Reading mutations in a minibinder against a DUF4352 protein

The target is a DUF4352 domain-containing protein from Solirubrobacterales, possibly a single domain of it.

Target sequence: MLRLPRLNRNRMLVLLAACSLVVSGCGNKVENRTLGETEGVYVTVADLKYQVQLSRILNPAEVEDQSYLIGLGPEVTPPAPDETWFAVFMRVSNPTGERLEPTSQFSIVDTQEIEFEPVPVDNPFAYRPEMLGVGAVYPDQDSIAGQGVIQGSMLLFKVKIASLQNRPLELKIESEVTPPGEAVVDLDV

Starting binder, 64 residues: MTERQRELFIEWIIEQGEKAMGGPITPERAEELLDYIFSGDSRQEDFYRSLPEEFKAIIEEADQ

Predicted structure:
């Protein structure tokens, strides 16, 4: 005669397994993620955590977006009629016990394998990191970028408008330190 | 920031329009941009560090 109390034991085993899975998932998610399926998730590159705050097209007629477009490098030209300014706002966290330097190696790739490199720009919002202290966040909370409308440092791109239809756009984040690291974030644009 | 430094900053901002949009930023908009970007910063050192190197050279020249 089969007893119903064994069903209660099975439920307890399932609950324990579920609790174990939750604990393991939380630990692994924090330290080892290299694929971001959306903006707002942290990805890890060379022990630093990178979080895309948002990405969007810039409108040079708007005062906020004009502020992102001052200090362009000497070879930079305006977008052609089939191009637009595109910005990715980045936050970097150092959860380690060491001072570490964030990477500057980024690119955007569309689903047709068309690739865009960052445009050189030098302004208070631009992504220009220095050594990131133990437990620190870049941009600093007290910086112009940290107190801005978008609490992130800007990576600027000039993209083909057609590429905005070849979604998702992927942000590739790479580091040449040893051991080398890489991550990819799907942009929500 | 001195009045001279502010004038030089405004002139520099006006010229940034050529690379961004193919034409100069208006003087009125340049004033608005200066206030948007740099006003209210109580941390002098962080403010100075955030300036473009090209502009830092302009500011240093104005102090002579």
């Amino acid at each position: 005669m089969l007893r119903l109390p064994r069903l209660n034991r099975n439920r307890m085993l399932v609950l324990l397994a579920a609790c174990s899975l939750v604990v393991s998932g939380c630990g692994n998610k924090v330290e080892n993620r290299t694929l971001g399926e959306t903006e707002g998730v942290y990805v890890t590159v060379a022990d630093l955590k990178y979080q895309v705050q948002l990405s969007r097209i810039l409108n040079p007629a708007e005062v906020e977006d004009q502020s992102y477009l001052i200090g362009l490098g000497p070879e930079v030209t305006p977008p052609a009629p089939d191009e637009t300014w595109f910005a990715v706002f980045m936050r970097v966290s150092n959860p380690t016990g060491e001072r570490l330097e964030p990477t500057s190696q980024f690119s955007i790739v569309d689903t047709q394998e068309i690739e865009f490199e960052p445009v050189p720009v030098d302004n208070p919002f631009a992504y220009r990191p220095e050594m990131l202290g133990v437990g620190a966040v870049y941009p600093d909370q007290d910086s112009i970028a940290g107190q801005g409308v978008i609490q992130g440092s800007m990576l600027l791109f000039k993209v083909k408008i057609a590429s905005l239809q070849n979604r998702p756009l992927e942000l590739k984040i790479e580091s040449e330190v040893t051991p080398p690291g890489e991550a990819v974030v799907d942009l929500d644009v | 920031m001195t009045e001279r430094q502010r004038e030089l900053f405004i002139e520099w901002i006006i010229e940034q329009g050529e690379k961004a949009m193919g034409g100069p930023i208006t003087p009125e908009r340049a004033e608005e941009l200066l206030d948007y970007i740099f006003s209210g910063d109580s941390r002098q050192e962080d403010f100075y560090r955030s300036l473009p190197e090209e502009f830092k050279a302009i500011i240093e020249e104005a102090d002579q």

The target's site combines helical residues (V63, Q66, S67, L69, I144), loops (around P60, G71 and P124) and the strand residue W85. All structures, gains and losses here are computed, not measured. Each variant is compared with the reference, the best design so far. Mutated residues always belong to the binder.

Problem: D41 and D46, in helix 3, make no lasting target contact. What do D41→K and D46→E do?

Solution: The variant is predicted to bind better and becomes the reference. E46 lies against target P124, S143 and I144 and hydrogen-bonds to the I144 backbone, while K41 stays unengaged. Glutamate's extra reach probably helps, though neither mutation is tested alone.

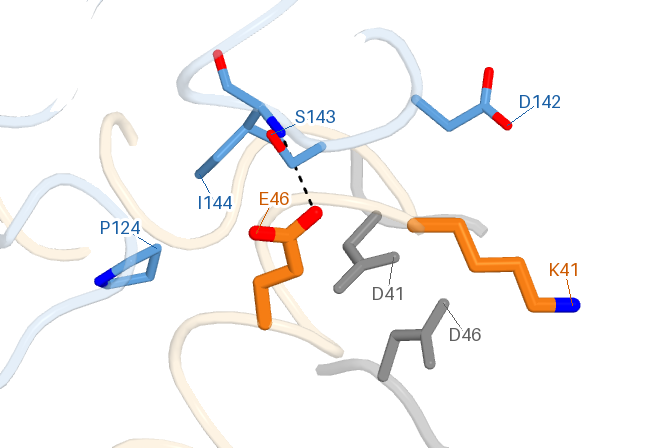
D46→E and D41→K near target P124, S143 and I144, with the old binder overlaid on the new pose; old side chains are gray, new ones orange and target residues blue. The close-ups each come from a single predicted structure, whose polar contacts are dashed; only those that persist from model to model count as bonds in the text.

Problem: I37, in helix 2, grazes target S67, and E46 bonds to the I144 backbone. How do I37→V and E46→Y fare?

Solution: The variant falls far behind in the prediction. V37 meets target S67, P124 and F125, but Y46 finds no lasting partner and binder F47 loses F125 and I144. Losing the glutamate's bond is a likely cause.

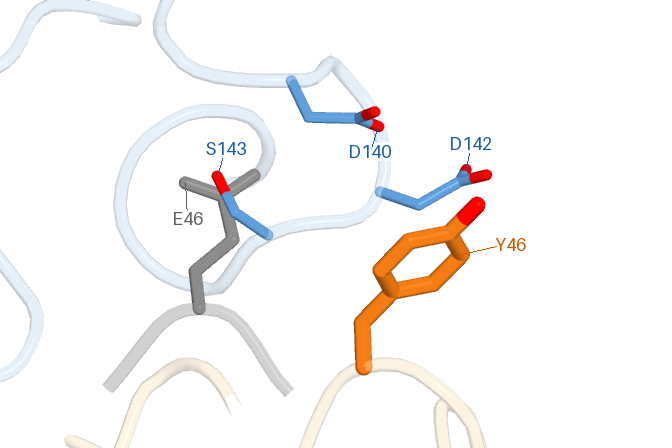
E46→Y near target D140, D142 and S143, with the old binder overlaid on the new pose.

Problem: S42, in helix 3, brushes target I144. What follows from S42→K?

Solution: Predicted binding improves, and this becomes the reference. K42 rests against I144 and hydrogen-bonds to the backbone of target D142. Lysine seems to suit both, with a greasy stem and an amine at its tip.

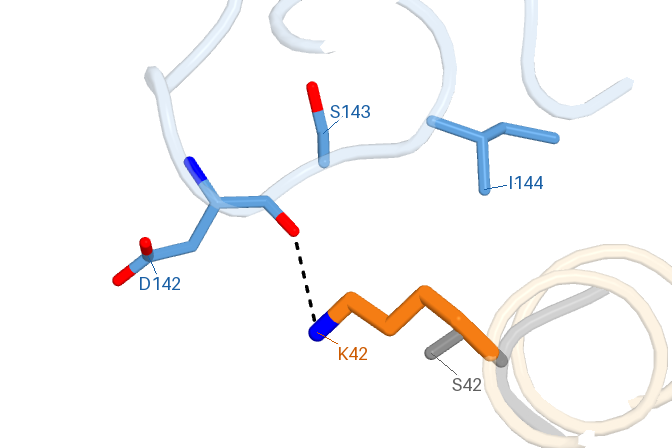
S42→K beside target D142, S143 and I144.

Problem: In helix 2, E32 touches target V63, and L33 touches V63, Q66, S67 and I70. What about E32→Q with L33→R?

Solution: The variant is predicted to bind far worse, and no reliable placement emerges. Putting a charge against V63 and I70 may be costly, although the mutations are not separated.

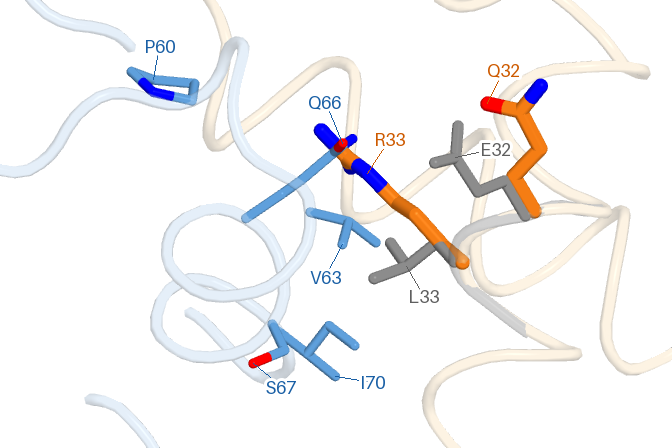
L33→R and E32→Q, overlaid on the earlier pose, near target V63, Q66, S67 and I70.

Problem: M21, in helix 1, touches target P60; F47, in helix 3, touches P124, F125 and I144. What do M21→W and F47→L bring?

Solution: Predicted binding is much worse. W21 adds target Q66 and L69, but L47 keeps only P124, and K42 loses its backbone bond. Leucine may underfill the ring's space, or tryptophan may displace the binder.

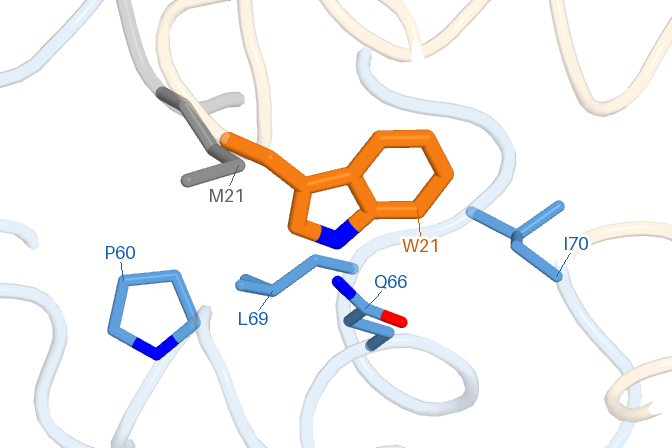
M21→W among target P60, Q66, L69 and I70.

Problem: E46 touches target P124, S143 and I144, bonding to the last one's backbone. How does E46→Q compare?

Solution: It comes out far behind in the prediction, with an uncertain binding position. Glutamine matches glutamate's length, so the charged carboxylate probably matters, perhaps as a stronger acceptor for a backbone NH.

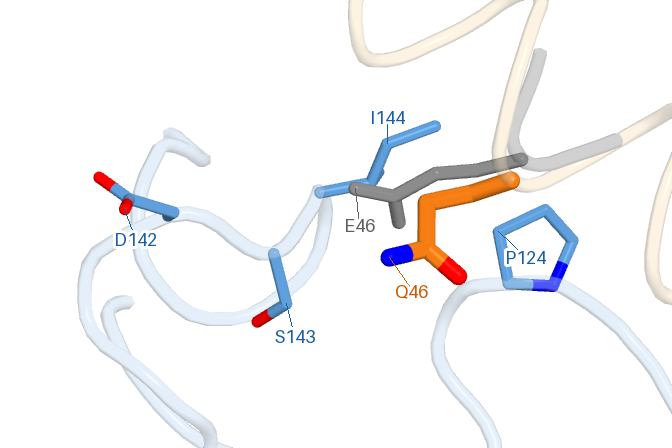
E46→Q near target P124, D142, S143 and I144.

Problem: K42 engages target D142 and I144, and F47 lies against P124, F125 and I144. What happens with K42→R and F47→G?

Solution: The variant is predicted to bind worse. Neither new residue holds a target contact. Glycine removes the nonpolar ring and may loosen the helix, while arginine does not reproduce lysine's bond here.

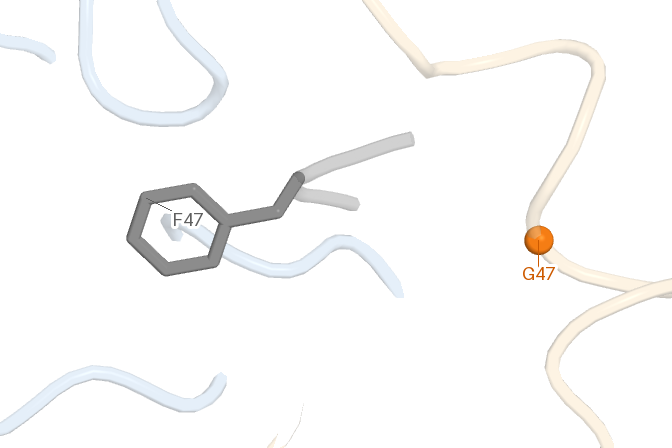
F47→G, with the old binder overlaid on the new pose and no target residue close enough to draw.

Problem: K19, in helix 1, touches target L72 and V76 and bonds to the G73 backbone; E46 bonds to I144. What of K19→H with E46→N?

Solution: The prediction puts this far behind and cannot place it reliably. Both replacements are shorter and may miss their backbone partners, but the loss at 46 could suffice.

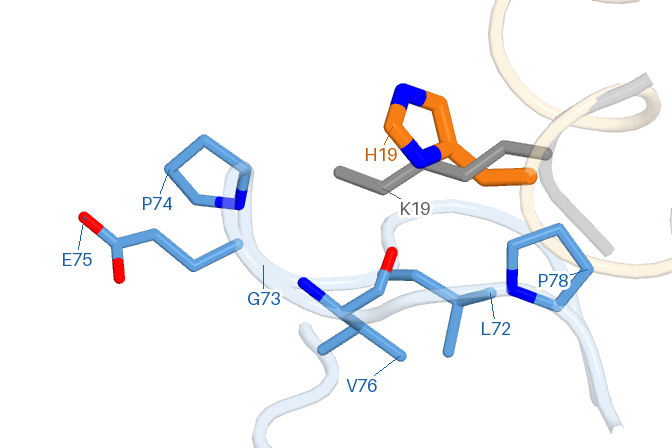
K19→H beside target L72, G73 and V76.

Problem: E46 and F47 both contact target P124 and I144. What results from pairing E46→Q with F47→R?

Solution: The pair is predicted to bind worse. The binder shifts, with Q46 against target D142 and R47 just reaching D142 and I144. Losing the backbone bond and the ring probably hurts; the contacts leave unclear why the drop is smaller than with E46→Q alone.

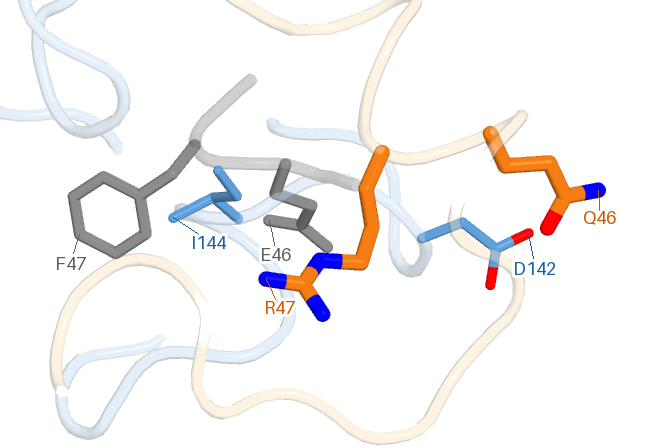
E46→Q and F47→R near target D142 and I144, with the old binder overlaid on the new pose.

Problem: A20, in helix 1, touches target L69 and bonds through its backbone to W85. Y36, in helix 2, covers V63, E64 and S67. How do A20→E and Y36→R do?

Solution: They trail far behind in the prediction, without a dependable pose. Glutamate may crowd L69, and arginine may replace the flat ring poorly.

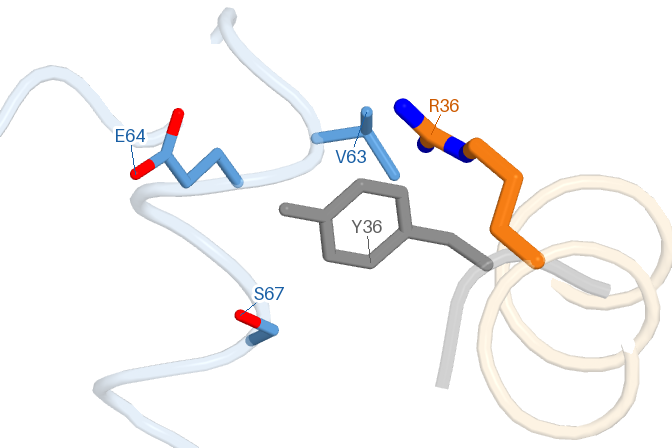
Y36→R, overlaid on the earlier pose, near target V63, E64 and S67.

Problem: K19 engages target L72, G73 and V76, while E32 touches V63. What do K19→L and E32→F change?

Solution: Binding is predicted to be much worse, and the placement is unresolved. Leucine's side chain cannot hydrogen-bond to the loop, a plausible cause, though F32 may contribute.

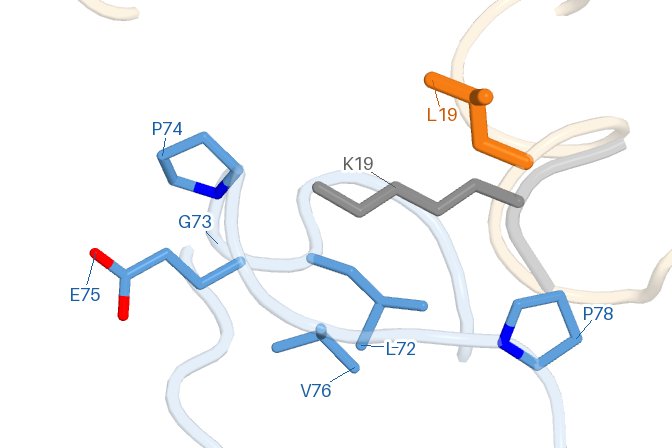
K19→L beside target L72, G73 and V76.

Problem: M21 meets target P60, and E46 meets P124, S143 and I144. Where do M21→V and E46→Y leave the design?

Solution: It lands far behind in the prediction, with no trustworthy arrangement. The missing carboxylate is again a likely reason, so little can be inferred about valine.

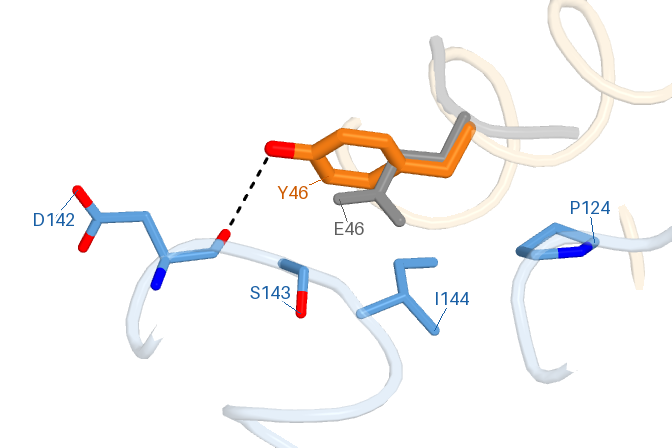
E46→Y near target P124, D142, S143 and I144.

Problem: G17, in helix 1, skims target Q66, and the loop residue G40 has no lasting contact. What comes of G17→I and G40→N?

Solution: The variant comes out ahead in the prediction and becomes the reference. I17 sits against Q66 and N40 grazes target I144, although binder R29 loses hydrogen bonds to P60 and Q66. Isoleucine may fill a gap and steady the helix, but its share is not isolated.

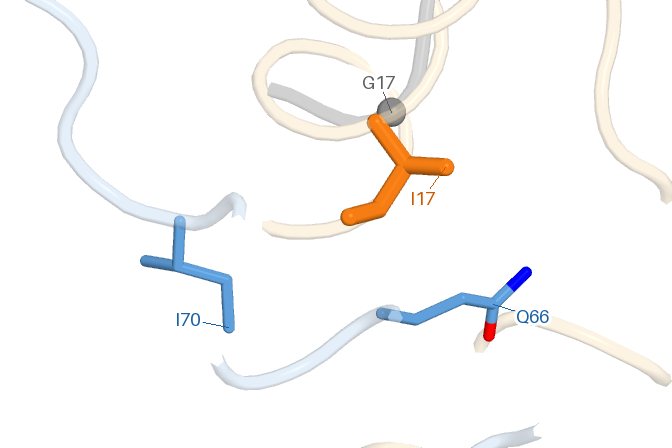
G17→I beside target Q66 and I70.

Problem: E32 now only brushes target V63. What does E32→R do?

Solution: Predicted binding is essentially unchanged, and the reference stays. R32 brushes V63 too. Tolerating a charge reversal suggests a peripheral position, which points suspicion toward the mutations at 33 and 19 in the earlier pairs.

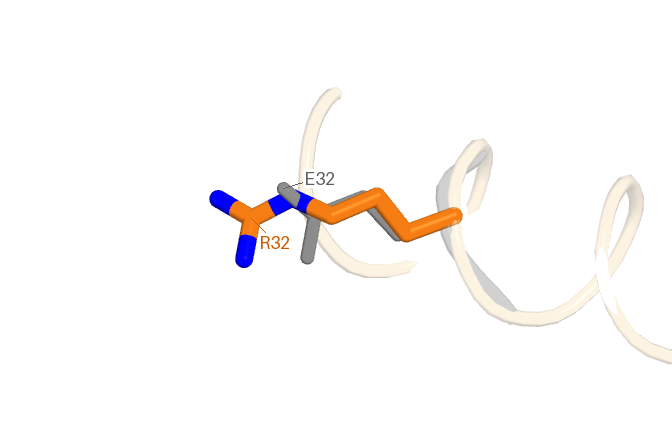
E32→R, with no target residue close enough to draw.

Problem: L33 nestles among target V63, Q66, S67 and I70. What is the effect of L33→H?

Solution: The variant is predicted to bind far worse. H33 keeps Q66, S67 and I70 but loses V63. As with arginine, a polar side chain seems ill-suited between nonpolar V63 and I70.

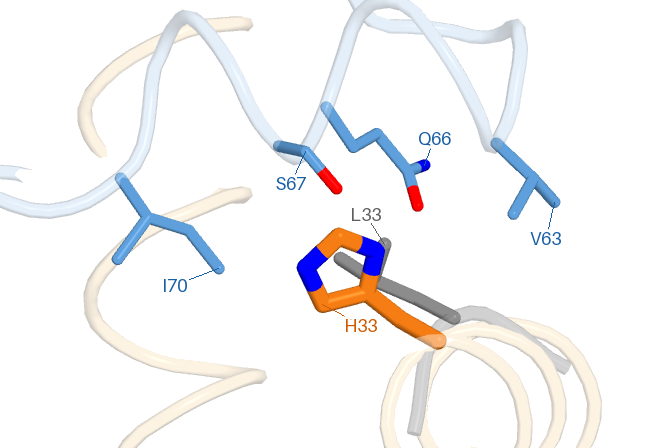
L33→H among target V63, Q66, S67 and I70.

Problem: W12, in helix 1, rests against target I70, which I37 touches lightly. How do W12→Y and I37→W fare?

Solution: They come out far behind in the prediction. Y12 only skims I70. W37 reaches target S67, P124 and F125, but binder Y36 loses V63 and E64, and F47 loses P124. The bulky ring may displace its neighbours, and the smaller one at 12 may also cost.

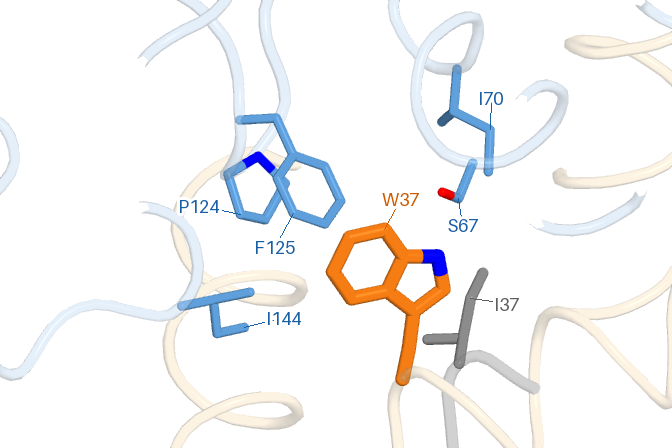
I37→W among target S67, I70, P124, F125 and I144.

The best design carries G17→I, G40→N, D41→K, S42→K and D46→E. It is predicted to bind far better than the start, with a confidently modelled interface.

Final binder: MTERQRELFIEWIIEQIEKAMGGPITPERAEELLDYIFSNKKRQEEFYRSLPEEFKAIIEEADQ

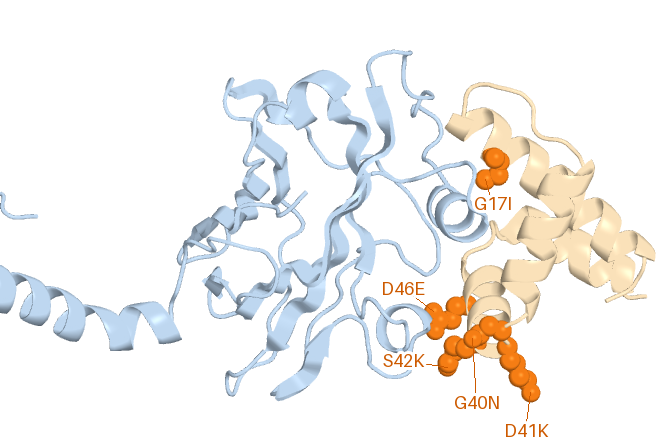
The final complex, with the target pale blue, the binder pale orange and side chains changed from the start as orange spheres.

The predictions favor nonpolar packing flanked by hydrogen bonds to the target's backbone. Single mutations give the clearest support to glutamate at binder position 46, bonding to target I144; lysine at 42, bonding to D142; and leucine at 33, between V63 and I70. Paired mutations suggest, less firmly, isoleucine at 17 against Q66, lysine at 19 for the L72–G73 loop, small A20 by L69, M21 by P60, and aromatic W12, Y36 and F47 against I70, V63 and P124 respectively. Position 32 accepts either charge. The predictions disfavor polar residues at 33, loss of the carboxylate at 46, and new contacts that come at the expense of established ones.